Student: How does this 85-residue minibinder sit on its target, a DinB-like domain-containing protein from an unclassified Bacillus?

Target: MLSQLKSIREDLMRCIMEFTEEQFNQKPAEDRWSAAQVAHHLYTTEKQIVGSLRESLELESEKAEERDFSFIVDRTRKVKSETEPPAQFLEKQDVCALLLESRENLEQLVKKEGEEAFINKSIEDEAFGRMSLKNLVDFIGFHEKRHTAQIDEIKSEII

Starting binder: MTDEEREAEIVRRLEDQFLALLDQPGRPLPALQFYVRVLDEAGDLDEMERAVDALERERAEARAAGRTSPEDLDEILEDAMEELR

The two are predicted to dock like this:
Amino acid sequence: MLSQLKSIREDLMRCIMEFTEEQFNQKPAEDRWSAAQVAHHLYTTEKQIVGSLRESLELESEKAEERDFSFIVDRTRKVKSETEPPAQFLEKQDVCALLLESRENLEQLVKKEGEEAFINKSIEDEAFGRMSLKNLVDFIGFHEKRHTAQIDEIKSEII
Amino acid sequence: MTDEEREAEIVRRLEDQFLALLDQPGRPLPALQFYVRVLDEAGDLDEMERAVDALERERAEARAAGRTSPEDLDEILEDAMEELR
């Protein structure tokens, strides 16, 4: 669980490090995100999911079937978005610090509760279906892979 | 078209809509929940297709009207979910 996320994060950081501060904030086109916007989006998504994981771990729940989210990594499948992350200038150091913070919170939660808790518990809501907590962690990884590929695409166009 | 081919096409459309939601800022859990509920709660392919059709239609209409806030998206997801009832 955590070793796979570590490998995915190493690829993201390697890709980010290839940009200068100016390139990091440069949009390749008016309707496309900068690498900074993509990286900040990864942080906000992970932060929100970690919050939901923390809440769900405090509740009684049943084991759920594992769901396959691997299709998320396919960057050739995209549809035009309606909105984008904030367009303000973001320093690489600041964005990397946010990414570290959200990942450390996730890692601390996994170490505290143990991997078995994530495998055997689920997020359950009367209005929503059932999904294992391990599946939410896997989703973080697949989502990060998808957006790392997006940042790599931006790199090829700008650098 | 066989039922398997029809189901695969509906699921692919659902996945494409889900990916579009992941590619914009917003609340990841509502998008995940819509995806999971359509797969788990649709009683047949007609229900599944109607939910996906509604999401596609409502997102297109909202884009044309300039309604692009996170609150607008949540309403769209809730309205599309009504097709599962």

Tutor: Its first two helices and their connecting loop do most of the work. Binder F18, L19, L22 and L32 cover a hydrophobic patch formed by target F69, F71, I72 and F139, flanked by salt bridges to target arginines. The loop rests against target W33 and residues 81 to 85. All structures and binding effects here are computer predictions, not measurements.

Student: Each round mutates the parent sequence, the best binder so far. The first is F18L/L39R. F18 touches target F69, F71, I72 and F139, while L39 grazes R67.

Tutor: Predicted affinity rises, and both mutations are kept. L18 touches only target F71, and R39 has no steady partner. Binder P28 gains target F139 and Q33 hydrogen-bonds to G129, so the smaller residue 18 may let helix 2 settle differently.

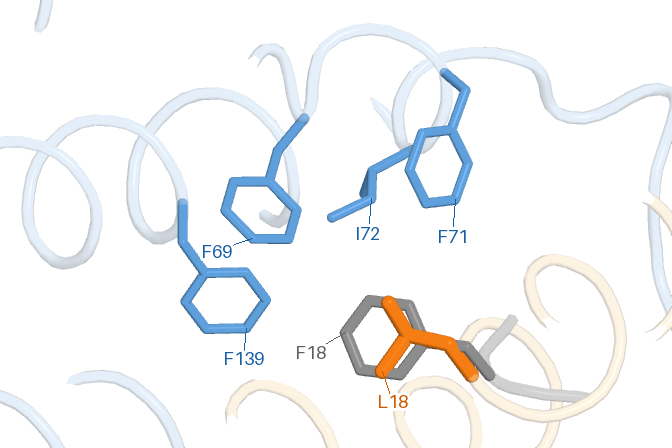
F18L beside target F69, F71, I72 and F139, with old side chains gray, new ones orange and target residues blue. In every panel, a dashed line is a polar contact in that particular model; only those that persist from model to model count as bonds in the text.

Student: What about L22Q/D23N? L22 lies against target I72 and F139, and D23 forms a salt bridge with R146.

Tutor: This is expected to be a weaker binder. Q22 loses target I72, and N23 trades the salt bridge for a hydrogen bond to H147. A polar amide probably suits the hydrophobic patch poorly.

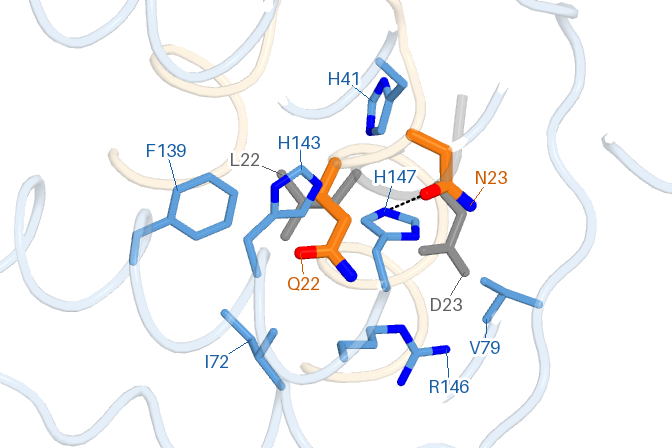
L22Q/D23N among target H41, I72, F139, R146 and H147.

Student: Next is L22I/E78R. L22 also makes backbone hydrogen bonds to target H41 and H143, and E78 touches F128.

Tutor: Predicted affinity rises, making this the parent sequence. I22 preserves leucine's contacts and adds packing against target H143, while R78 reaches A127 as well as F128. Either a snugger hydrophobic fit or a positive charge near this acidic stretch could help.

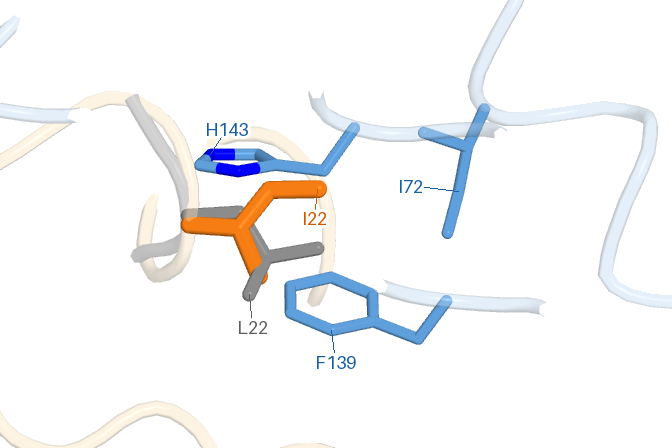
L22I with target I72, F139 and H143.

Student: And P30E/M81A, where both original residues touch target F128?

Tutor: It is expected to bind more strongly, so both carry forward. Each still touches target F128, and binder F34 joins them. Removing proline may regularize helix 2, or alanine may make room around the ring.

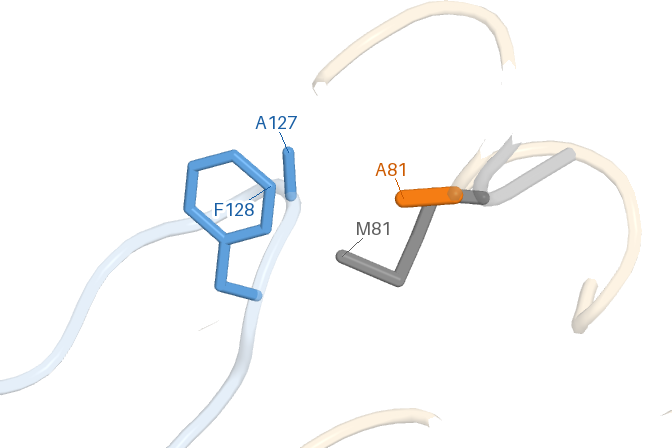
M81A near target A127 and F128.

Student: Then comes F34M/R39Q. F34 contacts target F128, and R39 now lies along R67, with a backbone hydrogen bond.

Tutor: Predicted affinity falls. M34 retains target F128, but Q39 has no stable partner. Losing the R67 contact or the aromatic pairing may outweigh any relief from separating like charges.

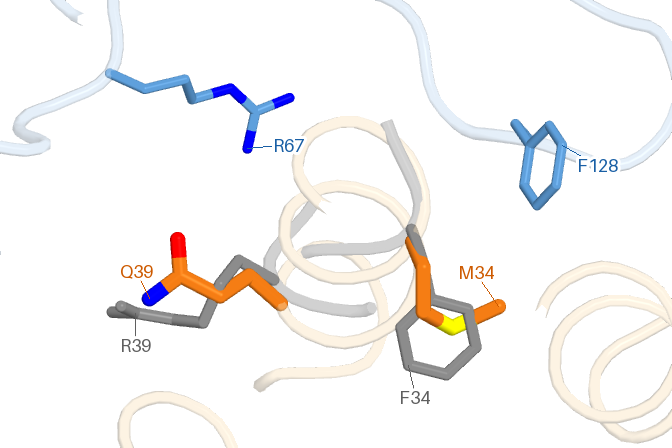
F34M/R39Q with target R67 and F128.

Student: How does G26K/R63K fare? G26's backbone hydrogen-bonds to target Q48, and R63 pairs with E82.

Tutor: A weaker binder is expected. K26 touches target T83 instead of Q48, K63 scarcely reaches E82, and binder Q24 loses its bonds to the target backbone. The loop may need glycine's conformational freedom.

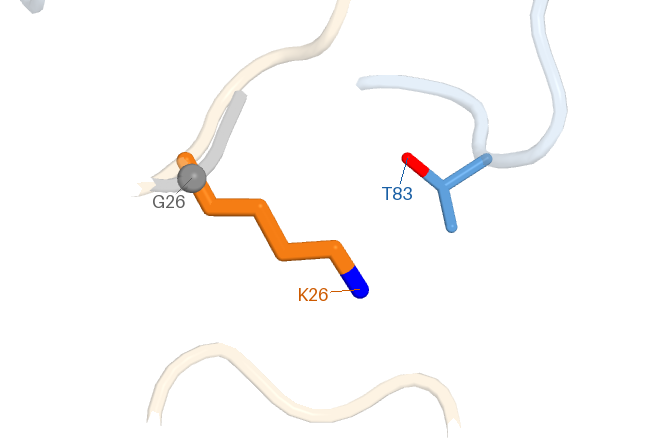
G26K beside target T83.

Student: What of D23E/L77D? D23 pairs with target R146, and L77 rests on F128.

Tutor: Predicted affinity falls sharply, although E23 forms salt bridges with both target R75 and R146. D77 puts a carboxylate against the F128 ring, and the cost of shedding its water plausibly outweighs that gain.

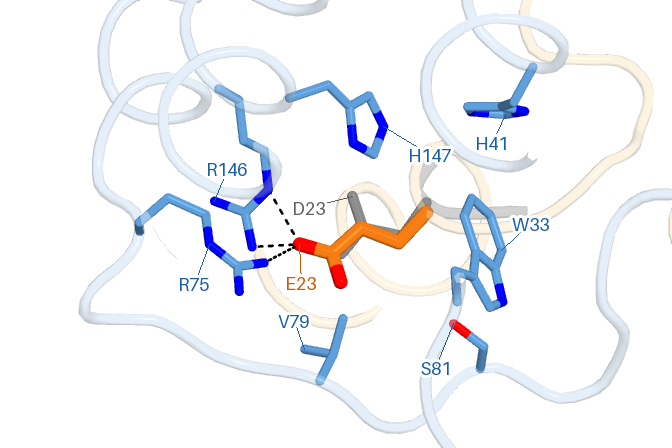
D23E with target R75, V79, S81 and R146.

Student: Now Q24N/R78E. Q24 touches target W33 and hydrogen-bonds to S81 and the backbone of E82 and T83. R78 touches F128 and now pairs with D125.

Tutor: The variant is expected to bind more weakly. N24 keeps only target S81, probably being too short for the rest, and E78 cannot form the D125 salt bridge.

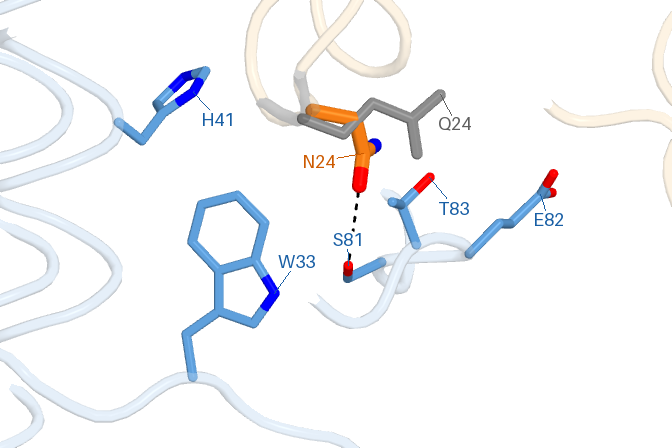
Q24N with target W33, S81, E82 and T83.

Student: What happens with P25E/P28Y? P25 nestles against target W33, E84 and P85, and P28 against T45, Q48, I49 and F139.

Tutor: Predicted affinity drops steeply. E25 makes only glancing contact, and Y28 gains a hydrogen bond to target H41 but loses Q48 and I49. The rigid, compact prolines probably hold this turn in shape.

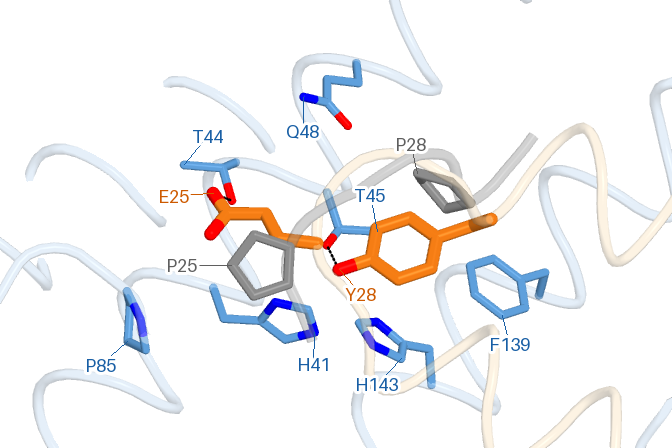
P25E/P28Y near target H41, T45, Q48, P85 and F139.

Student: And P28Y/R78N, replacing that same P28 along with the arginine paired to target D125?

Tutor: This is expected to be a much weaker binder. Y28 keeps proline's partners, but N78 loses the salt bridge, and binder D23 parts from target R146. Tyrosine's bulk may displace the neighboring residues, though it is never tested alone.

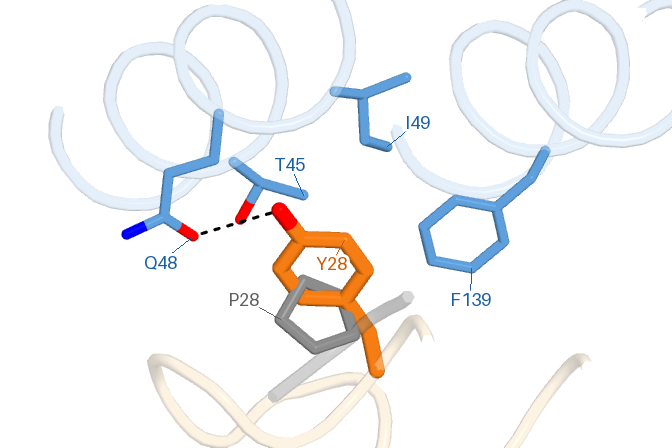
P28Y against target T45, Q48, I49 and F139.

Student: Next, G26D/R63T changes the residues bonded to target Q48 and E82, respectively.

Tutor: Predicted affinity declines. D26 loses target Q48, and T63 offers E82 a hydrogen bond in place of a salt bridge. Binder Q24 again lets go of the target backbone, suggesting a disturbed loop.

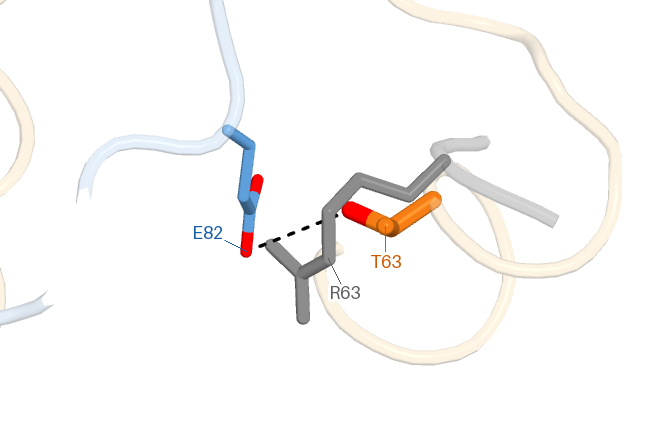
R63T beside target E82.

Student: What about R12Y/E15L? R12 makes a backbone hydrogen bond with target R77, and E15 pairs with R77 while touching F71.

Tutor: Expect a weaker binder. Both replacements touch target R77, but the polar bonds vanish, and binder L19 slips off F71 and I72. That arginine seems to favor an acidic partner.

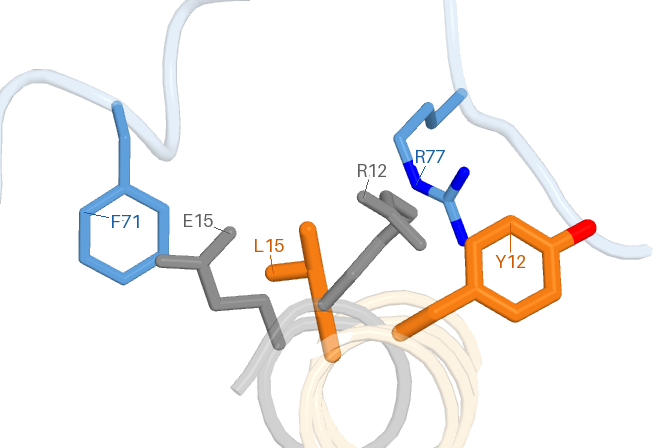
R12Y/E15L with target F71 and R77.

Student: How about D23N/D40W? These aspartates form salt bridges with target R146 and R67, respectively.

Tutor: Predicted affinity is about unchanged, and the parent sequence stays. N23 hydrogen-bonds to target S81, R146 and H147, while W40 lies against R67. These contacts may compensate for the lost bridges, which also hints that L22Q drove the earlier decline.

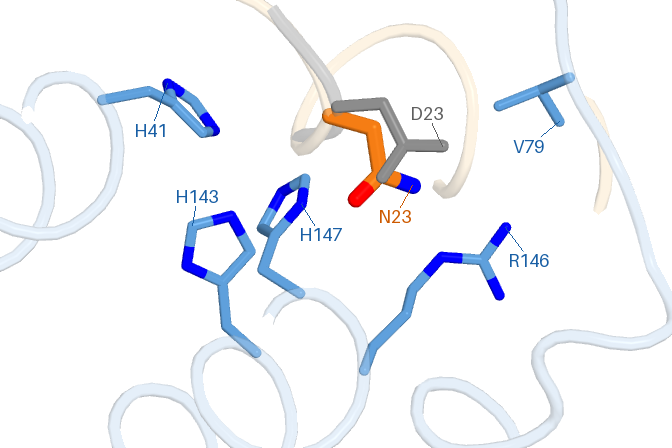
D23N with target V79, R146 and H147.

Student: Then A20V/F34R, where A20 touches target V79 and F34 touches F128?

Tutor: Predicted affinity falls a long way. V20 adds contact with target E82, but R34 hardly reaches F128, and binder D23 loses R146. Valine may crowd helix 1, while arginine gives up the aromatic packing.

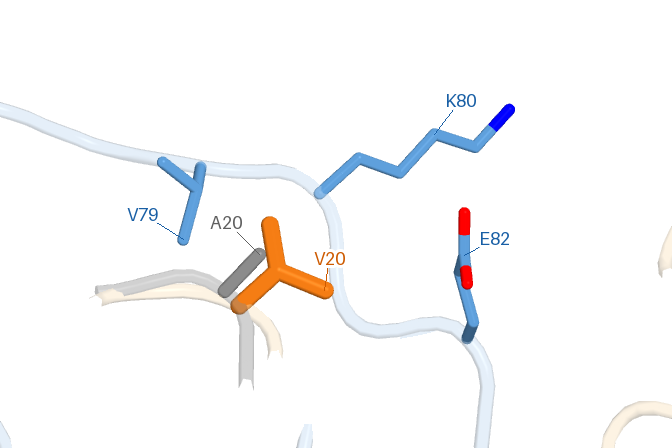
A20V near target V79, K80 and E82.

Student: And G26V/E41H? G26 has its backbone bond to target Q48, and E41 just brushes G129.

Tutor: Weaker binding is expected. V26 loses the bond, and binder H41 has no steady contact. Lysine, aspartate and valine at 26 all forfeit target Q48, consistent with a turn that needs glycine.

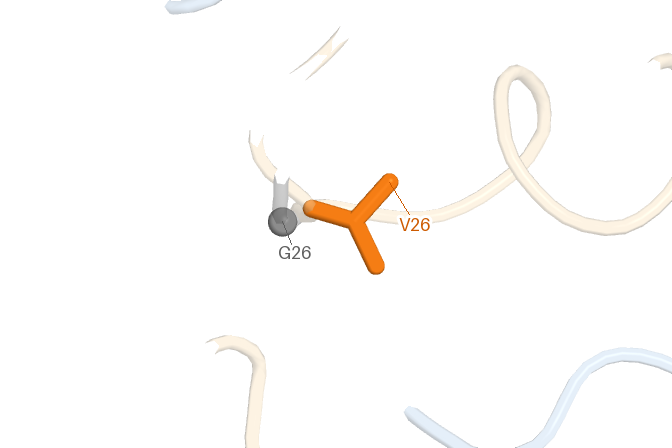
G26V, with no target residue close enough to draw.

Student: What does L19R/F34W do? L19 contacts target F71, I72, R77 and R146, and F34 sits on F128.

Tutor: Predicted affinity goes down. W34 retains target F128, and R19 hydrogen-bonds to the F71 backbone but brings positive charge close to R146. Binder E15 also loses its bridge to target R77. Repulsion is a plausible cause.

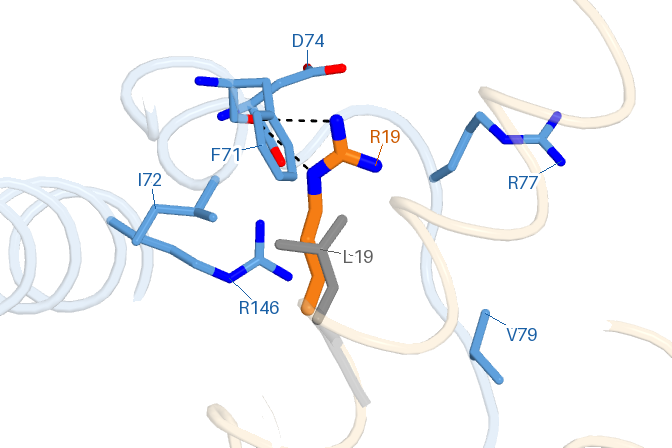
L19R with target F71, I72, R77 and R146.

Student: And L29Y/F34L? L29 lies against target I123 and L136, and F34 against F128.

Tutor: It is expected to be a weaker binder. Y29 swaps target L136 for I49 and S52, L34 keeps F128, and binder I22 loses I72. The larger tyrosine may shift helix 1 off the hydrophobic patch.

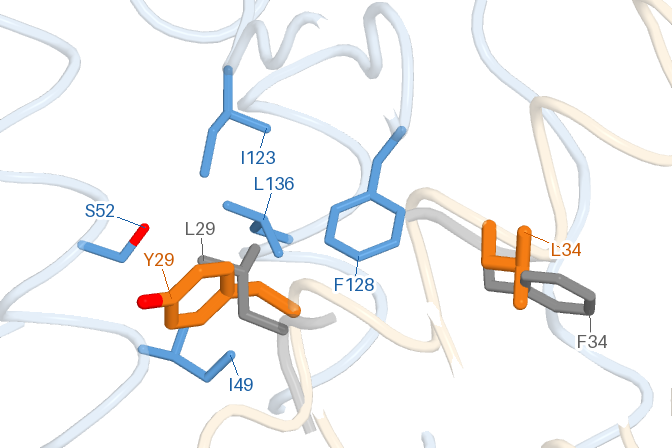
L29Y/F34L with target I49, S52, I123, F128 and L136.

Student: Which design comes out best overall?

Tutor: The parent sequence from round four, carrying F18L/L22I/P30E/L39R/E78R/M81A. It is expected to be a much stronger binder than the start, and its modelled interface is confident.

Final binder: MTDEEREAEIVRRLEDQLLALIDQPGRPLEALQFYVRVRDEAGDLDEMERAVDALERERAEARAAGRTSPEDLDEILRDAAEELR

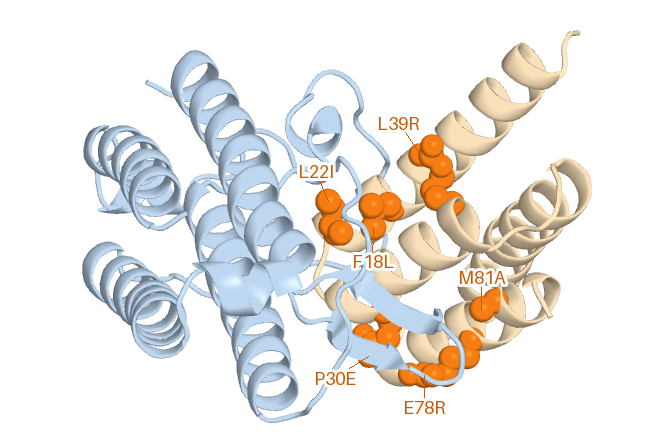
The final complex, with the target pale blue, the binder pale orange and mutated side chains as orange spheres.

Student: So what does this target want from a binder?

Tutor: Mutations come in pairs, so individual preferences are inferred. The predictions favor aliphatic residues at binder 18, 19, 22 and 32 over the target's F69, F71, I72 and F139 patch, and leucine at 29 against I123 and L136. Target F128 suits a surround of binder F34, L77 and a small A81, with glutamate rather than proline at 30. The turn does best with Q24, P25, G26 and P28.

At the rim, they favor binder E15 facing target R77, R63 facing E82, R78 facing D125 and R39 along R67. Aspartate at 23 suits target R146, although a hydrogen-bonding asparagine may serve. They disfavor polar or charged residues at binder 19, 22, 34 and 77, added bulk at 20, 28 and 29, and any of the tested replacements for G26.